# Tuning a nanobody against a putative transcriptional regulator

The target is a putative transcriptional regulator from Pseudomonadota, and the sequence used may be one domain of it. The site is a mostly helical surface that mixes charged and hydrophobic side chains. The binder is a 118-residue nanobody.

Target sequence: MTTSLTIQQAAAKTGLSVHTLRYYEKIGLLDPIARQDNTHRLFREEDLTWIGFLLKLRSTGLPIRDMLRYAELRRAGNTAQSVSARKALLQQHARTVEETIAELQSNLAVLHMKVNMYEDLEAALPAVVVTHQQSIEDASNEHSNDSNKRNNSTRKTGNASRHPQTRR

Starting nanobody: QVQLVETGGGLVQPGGSLKLSCAASGSILSFDALGWYRQAPGKQRELVATMFFMGFTNSEDSVKGRFTISRDNAKNTVYLQMNSLKPEDTAVYYCNAKADGGRGLEYWGQGTQVTVSS

Modelled complex:
Amino acid sequence: MTTSLTIQQAAAKTGLSVHTLRYYEKIGLLDPIARQDNTHRLFREEDLTWIGFLLKLRSTGLPIRDMLRYAELRRAGNTAQSVSARKALLQQHARTVEETIAELQSNLAVLHMKVNMYEDLEAALPAVVVTHQQSIEDASNEHSNDSNKRNNSTRKTGNASRHPQTRR
Amino acid sequence: QVQLVETGGGLVQPGGSLKLSCAASGSILSFDALGWYRQAPGKQRELVATMFFMGFTNSEDSVKGRFTISRDNAKNTVYLQMNSLKPEDTAVYYCNAKADGGRGLEYWGQGTQVTVSS
């Protein structure tokens, strides 16, 4: 015996909107959802399990077109061809995700260099004297914390590892 | 191939508590649903509680408020905390894991007996 959910309950449990759940059914990401007397949708355990898997694929950035292809292959059953095609689809997606991770790591390095540049600019501007706050709390904490950040900033203008120029 | 091993069953008095554990031989993060089922003598196996990928859960009405499913991803273990046990909870409890969106790959443990009697 399974517990069935209304579309509002399924939305609340999955974190999706009712609109998104209807859309997923409309485009074929979900198999047609059973209805009580041709009125309200009844989401069953197997529907929730499948939605959970779709959310897993979506969270890794699989395009909707590929999610639809996966859904079609799954409906075809566990033939050798379907299983092999589903594996291949996920293998290709994993490679794409690996490339995205490498790009994000590179972009993070650029972002850190940008932050270091602004730290240098702040240090080069006339100090905004927070006299009231400094006289109370004292700068000894501030002085001990700043030493290394300035050094890091100056290295960034260069991609330069040889030079902004170019690189690598 | 994933193996599931249940522990924590036993004899308990009505009103008592037990915590069942299901240790998986591989990462439980690879599954789309993790659940507990039970089968009383002469009855069909029935769902007790399920935890889906994103952490949301669903459970049978007769155990809501009394049983809680949880997991420890680092230990690859799923739990069922059973409180306010009643004689009708007497059954063999099975751990279940589903992959491939719930169609295809499914794994079962061997079960652990829970007996609630005075």

Every structure and every verdict on binding here comes from computation rather than experiment. Numbering is sequential along each chain, with no antibody scheme applied.

At the start, the nanobody's CDR2 lies across the target's Glu45, Leu48, Thr49, Leu55 and Lys56 and extends to its Lys13 and Thr14. CDR1 meets target Thr49, Phe53 and Lys56, while CDR3 reaches target Asp31, Arg74 and Arg86. Each trial mutates the parent sequence, meaning the best nanobody so far, and is compared with it.

## The CDR loops on the helical face

Trial 1 puts aspartate in place of Phe31 in CDR1 and tyrosine in place of Thr57 in CDR2, and the calculation strongly disfavors the pair. Phe31 only grazes target Lys56 in the parent, and Thr57 makes a backbone hydrogen bond to target Lys13. The variant has no reliable pose, so neither mutation can be singled out. The parent stays.

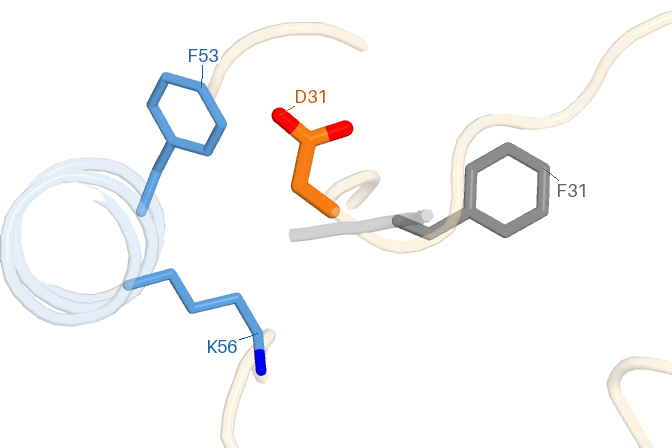
Aspartate in place of Phe31 near target Phe53 and Lys56, with the old side chain gray, the new one orange and target residues blue. Here and below, any dashes link polar atoms that lie close in one sampled model; the text follows the consensus of the predictions, so the two can differ.

Trial 2, alanine in place of Met54 in CDR2, outperforms the parent in silico. Methionine packs against target Leu55; alanine keeps that contact and adds target Gly52, while the nanobody's Phe56 gains target Leu48. A helical glycine leaves room for a close approach, and a methyl group probably lets the loop settle into that space. Ala54 is carried forward.

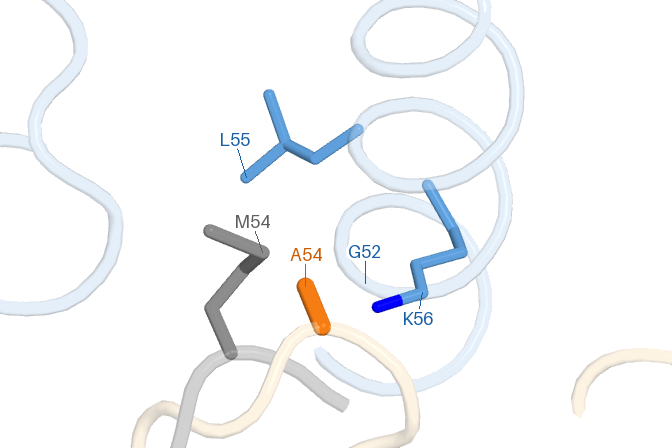
Alanine in place of Met54, with target Gly52, Leu55 and Lys56.

Trial 3 combines tyrosine in place of Ala33 in CDR1 with glutamine in place of Gly102 in CDR3. It underperforms badly in silico and is dropped. In the parent, Ala33 rests on target Thr49, and Gly102 just brushes the same residue. Crowding is plausible when two small residues both grow, but there is no dependable pose to check.

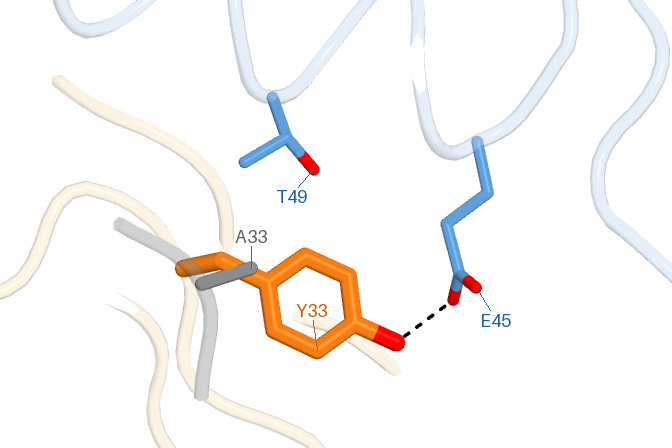
Tyrosine in place of Ala33, beside target Glu45 and Thr49.

Trial 4 has tyrosine in place of Phe52 in CDR2 and valine in place of Gly101, a combination the calculation favors. Tyr52 retains the packing on target Glu45, Leu48 and Thr49 and adds a hydrogen bond to Glu45, whose carboxylate suits a hydroxyl donor. Val101 keeps the backbone hydrogen bond to target Arg74 and now packs on that residue and on target Trp50 and Phe53.

Elsewhere, the nanobody's Asp100 gains a hydrogen bond to target Asn78, its Asp32 and Ala33 lose their packing, and its Thr50 loses a hydrogen bond to target Glu45. Either mutation could drive the gain, and both enter the parent sequence.

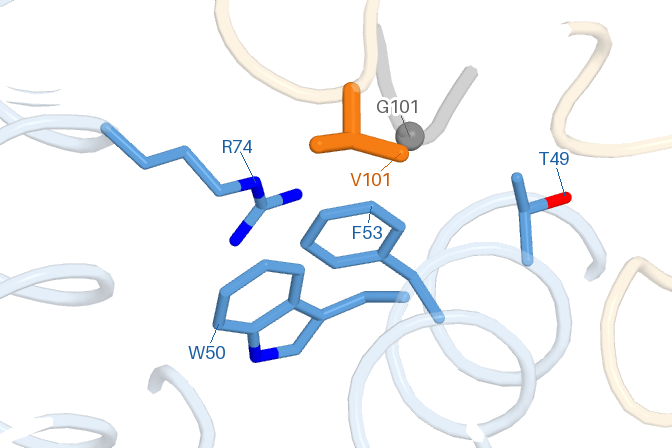
Valine in place of Gly101, among target Thr49, Trp50, Phe53 and Arg74.

With valine in place of Tyr52 and isoleucine in place of Ala54, trial 5 is heavily disfavored by the calculation. No trustworthy pose emerges. Valine removes the ring and hydroxyl that engage target Glu45, Leu48 and Thr49, while isoleucine adds branched bulk facing target Gly52 and Leu55. Either could hurt, and neither is kept.

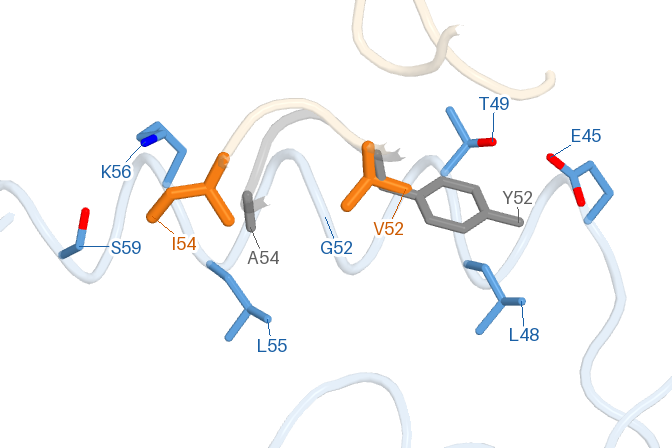
Valine in place of Tyr52 and isoleucine in place of Ala54, overlaid on the parent's pose near target Glu45, Leu48, Thr49, Gly52, Leu55 and Lys56.

## CDR3 and the residues around the target's glutamates

Serine in place of Lys98, in CDR3, underperforms in silico in trial 6. Lysine makes only glancing contact with target Glu45 and Thr49, and serine retains just the touch on Thr49. So small a contact change explains little, though a positive charge near an acidic patch may help even at a distance. Lys98 stays.

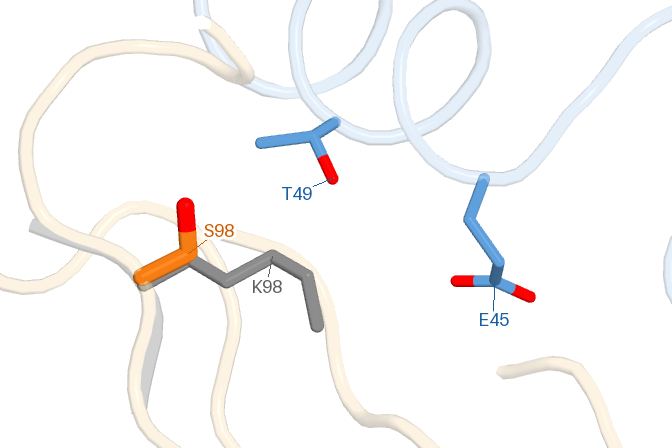
Serine in place of Lys98, near target Glu45 and Thr49.

Trial 7 brings leucine in place of the nanobody's Phe53, arginine in place of Lys98 and glycine in place of Val101. Together they outperform the parent in silico. Leu53 packs on target Phe53 and Lys56, just as the ring did. Arg98 packs on target Glu46, placing a long, positive side chain against an acidic one. Gly101 gives up valine's packing and its backbone hydrogen bond, and barely reaches target Trp50 and Arg74.

The nanobody's Asp32 and Ala33 regain their packing, its Asn58 gains a hydrogen bond to target Glu45, and its Asp100 loses the one to target Asn78. The credit cannot be divided, and all three mutations go forward.

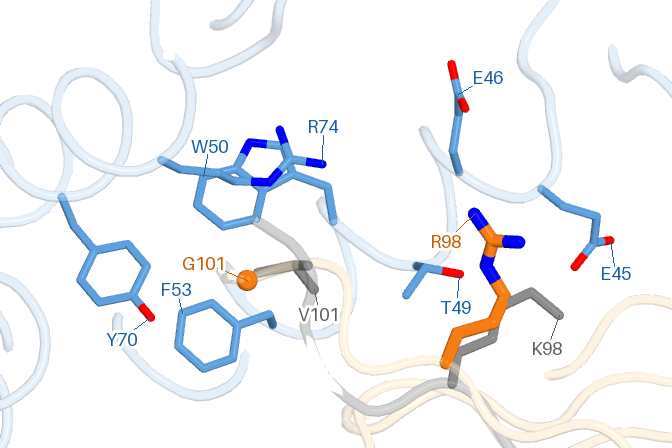
Glycine in place of Val101 and arginine in place of Lys98, with target Glu45, Glu46, Trp50, Phe53 and Arg74.

The calculation disfavors trial 8, which has serine in place of Ala33 and phenylalanine in place of Asn58 in CDR2. Ser33 keeps the packing on target Thr49 and adds a hydrogen bond to it. Phe58 trades asparagine's hydrogen bond to target Glu45 and packing on Leu48 for contacts with target Thr3 and Leu5. That trade may be the cost, although the pairing leaves it open. The parent is unchanged.

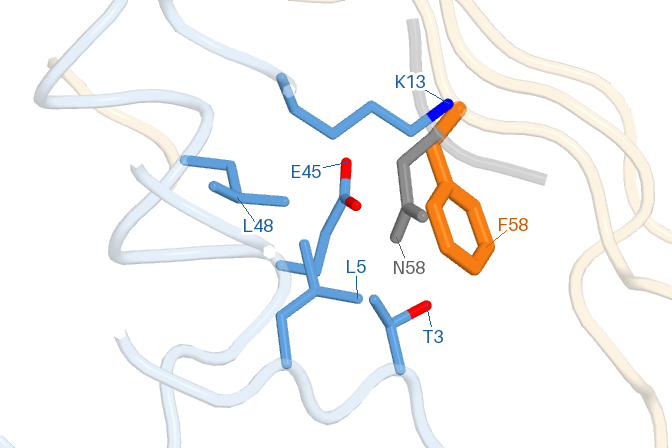
Phenylalanine in place of Asn58, with target Thr3, Leu5, Lys13, Glu45 and Leu48.

Trial 9 uses phenylalanine in place of Leu53, histidine in place of Asp100 and phenylalanine in place of Arg103, and underperforms by a wide margin in silico. Position 53 keeps the same partners. His100 loses the backbone hydrogen bond to target Arg74 and only skims target Arg86. Phe103 still packs on target Arg74 but forfeits the salt bridge to target Asp31 and the packing on Arg75.

Removing Arg103 relieves a like-charge approach to target Arg74, yet the lost polar contacts in CDR3 seem to matter more. None of the three is adopted.

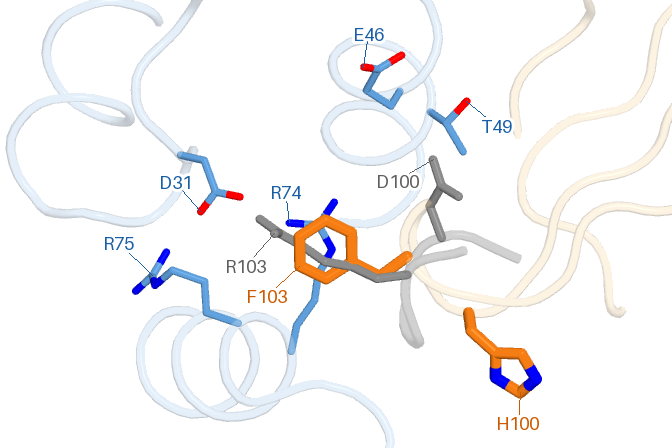
Phenylalanine in place of Arg103 and histidine in place of Asp100, with target Asp31, Arg74 and Arg75.

For trial 10, isoleucine in place of Thr57 and leucine in place of Gly101, the calculation shows no clear preference. Position 57 barely meets target Lys13 either way. Leu101 packs on target Trp50, Phe53, Tyr70 and Arg74 and makes a backbone hydrogen bond to Arg74, and the nanobody's Phe56 and Ser59 also gain contacts.

However, its Asp32, Ala33 and framework Leu47 lose their packing. Valine at 101 came with the same CDR1 losses, which suggests that filling this aromatic patch shifts contact away from CDR1. The parent stands.

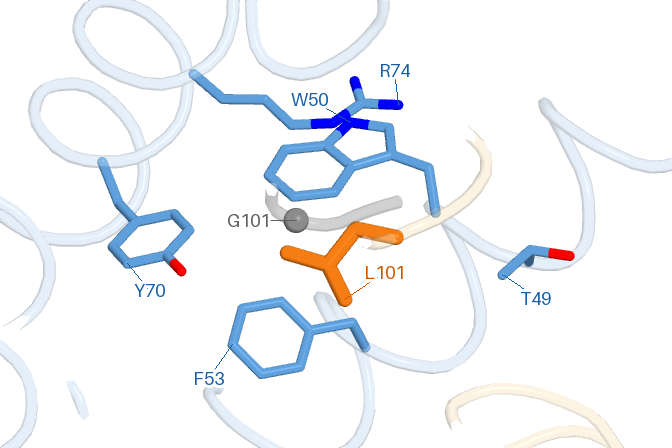
Leucine in place of Gly101, among target Trp50, Phe53, Tyr70 and Arg74.

## CDR2 and its flanking contacts

Trial 11 pairs phenylalanine in place of Tyr52 with proline in place of Phe56. The calculation strongly disfavors it, and it is set aside without a credible pose. Position 52 loses the hydroxyl available to target Glu45, and position 56 loses a ring spanning target Lys13, Thr14, Leu48 and Gly52. Earlier parents dock with Phe52, so proline is the likelier culprit, though it is not tested alone.

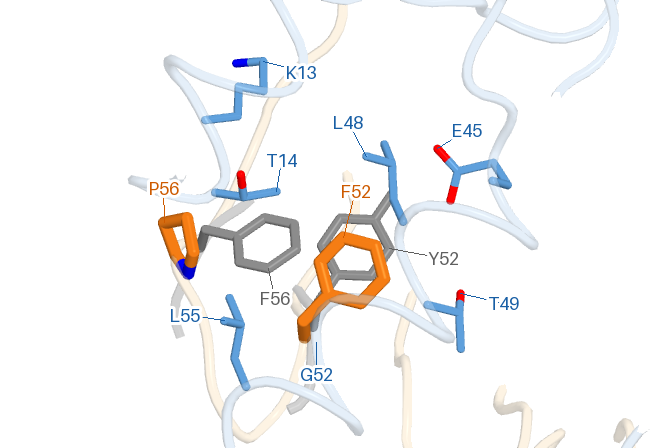
Phenylalanine in place of Tyr52 and proline in place of Phe56, overlaid on the parent's pose near target Lys13, Thr14, Glu45, Leu48, Thr49 and Gly52.

Leucine in place of Arg98 underperforms in silico in trial 12. The packing on target Glu46 gives way to a faint touch on target Thr49. The nanobody's Asp32 also comes off target Phe53, though its Asp100 regains a hydrogen bond to target Asn78. Read alongside the serine result, this suggests that position 98 needs reach, positive charge or both. Arg98 remains.

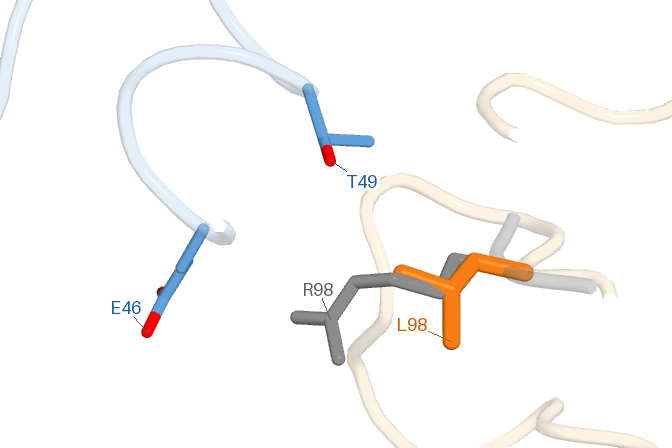
Leucine in place of Arg98, near target Glu46 and Thr49.

Trial 13 introduces arginine in place of Asp32, asparagine in place of Gly102 and serine in place of Leu105, and is sharply disfavored by the calculation. In the parent, Asp32 packs on target Phe53, Gly102 has no lasting contact, and Leu105 grazes target Asn78. Reversing a charge near target Lys56 could be harmful, but with three mutations and no reliable pose, the cause is unresolved. The parent holds.

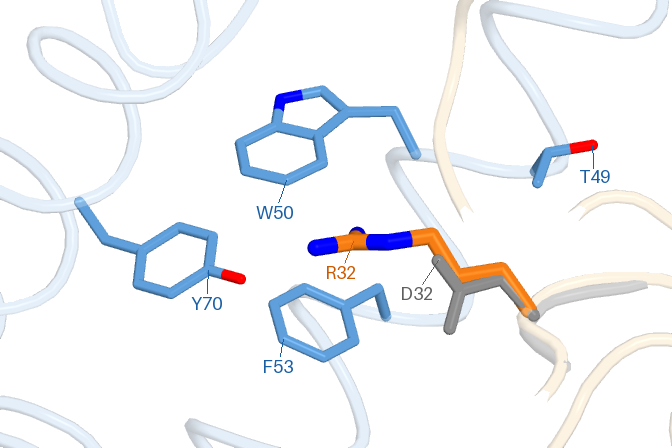
Arginine in place of Asp32, overlaid on the parent's pose near target Thr49, Trp50, Phe53 and Tyr70.

In trial 14, proline in place of Asn58 underperforms severely in silico and is discarded. The hydrogen bond to target Glu45 and the packing on Leu48 disappear, leaving a slight touch on target Lys13. The nanobody's Phe56 and Asp100 pick up contacts, but its Leu53 loses target Phe53 and Lys56, and its Ala54 loses target Leu55. Proline cannot donate a hydrogen bond, and its rigid backbone may also displace the rest of CDR2.

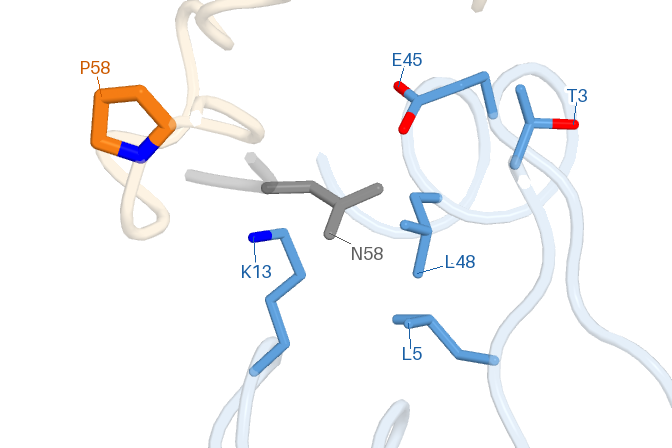
Proline in place of Asn58, with target Lys13, Glu45 and Leu48.

Trial 15 tests valine in place of Tyr52 alone, and the calculation disfavors it heavily. Valine still packs on target Thr49 but loses Leu48 and the hydrogen bond to Glu45. The nanobody's Asp32, Ala54 and Asn58 shed packing too, which new hydrogen bonds from its Thr57 and Arg98 fail to offset. Since both phenylalanine and tyrosine span this patch, the ring probably supports the surrounding contacts. Tyr52 is retained.

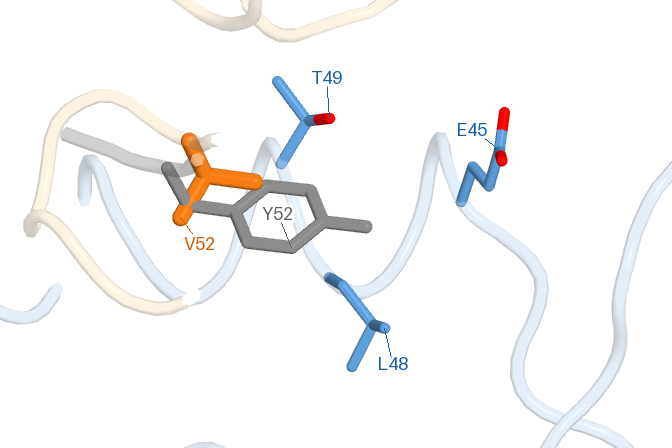
Valine in place of Tyr52, facing target Glu45, Leu48 and Thr49.

With glycine in place of Asn58 and tyrosine in place of Gly102, trial 16 underperforms greatly in silico. Gly58 loses target Glu45 and Leu48 and scarcely touches target Lys13. Tyr102 gains packing on target Arg74, and the nanobody's Glu46 reaches target Met1. Blame is uncertain, but every replacement of Asn58 loses the same partners and accompanies a poorer result. The parent is kept.

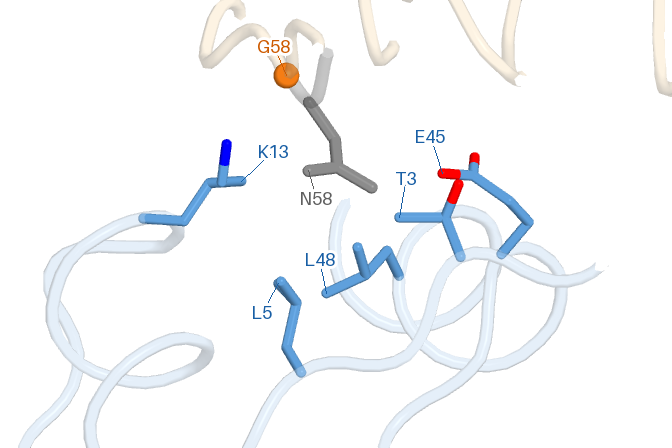
Glycine in place of Asn58, with target Lys13, Glu45 and Leu48.

Trial 17, proline in place of Leu53, is disfavored by the calculation and goes no further. Proline keeps contact with target Lys56 but swaps target Phe53 for Gly52. Leucine and phenylalanine both reach the target's ring, so a longer hydrophobic side chain appears useful here. Proline may also strain the loop.

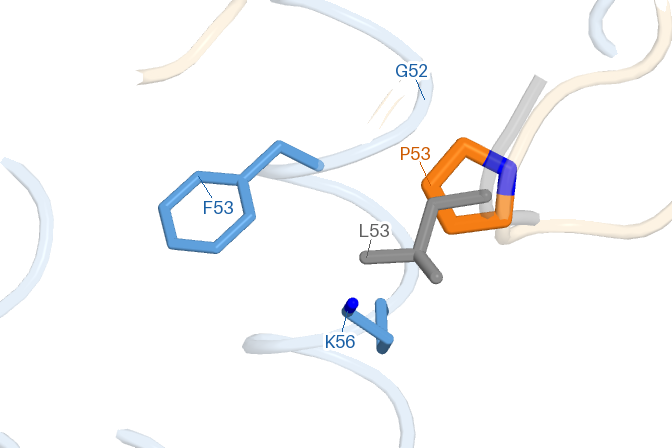
Proline in place of Leu53, against target Gly52, Phe53 and Lys56.

Aspartate in place of Leu105, in CDR3, performs about level with the parent in silico in trial 18. Leucine only brushes target Asn78, and aspartate has no consistent partner. The nanobody's Phe56 gains target Leu55 while its Asp32 loses target Phe53. Position 105 seems peripheral, and the parent stays.

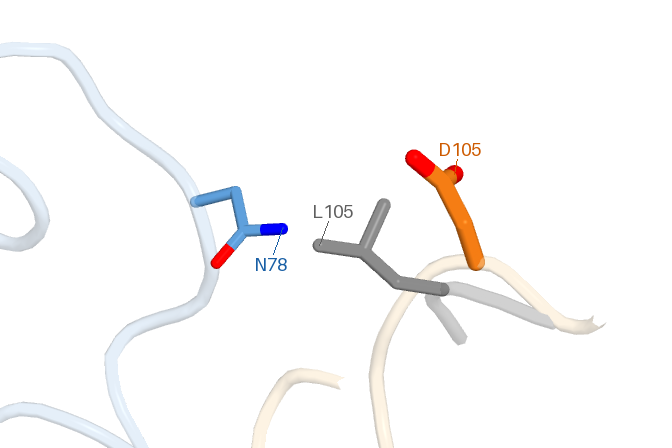
Aspartate in place of Leu105, near target Asn78.

## The interface as a whole

The best design is the one from trial 7. It carries tyrosine in place of Phe52, leucine in place of Phe53, alanine in place of Met54 and arginine in place of Lys98. It far outperforms the starting nanobody in silico, with moderate confidence in the predicted interface.

Final nanobody: QVQLVETGGGLVQPGGSLKLSCAASGSILSFDALGWYRQAPGKQRELVATMYLAGFTNSEDSVKGRFTISRDNAKNTVYLQMNSLKPEDTAVYYCNARADGGRGLEYWGQGTQVTVSS

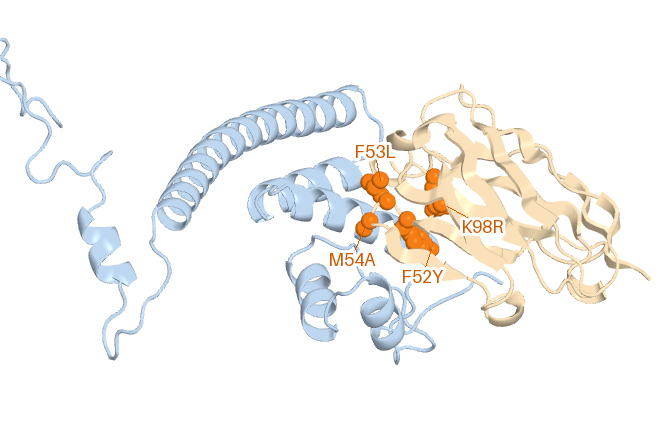
The final complex, with the target pale blue, the nanobody pale orange and side chains that differ from the start as orange spheres.

The predictions favor an interface carried by CDR2. Position 52 needs an aromatic ring over target Leu48 and Thr49, and tyrosine there joins the nanobody's Thr50 and Asn58 in hydrogen bonding to target Glu45. Position 53 suits a hydrophobic side chain that reaches target Phe53, while position 54 suits a small one against target Gly52 and Leu55. Phe56 supplies broad packing, though it is never mutated alone.

In CDR3, they favor a long, positive residue at 98, near target Glu46. Asp100 by target Arg74 and Arg103 by target Asp31 look worth keeping, on the evidence of one combined trial. Positions 101 and 105 appear tolerant, and extra packing at 101 brings no clear benefit.

The calculations argue against proline in CDR2, valine at 52, replacing Asn58, and serine or leucine at 98. Enlarging Ala33 or Gly102 and reversing the charge of Asp32 also look risky, although those mutations appear only in combinations.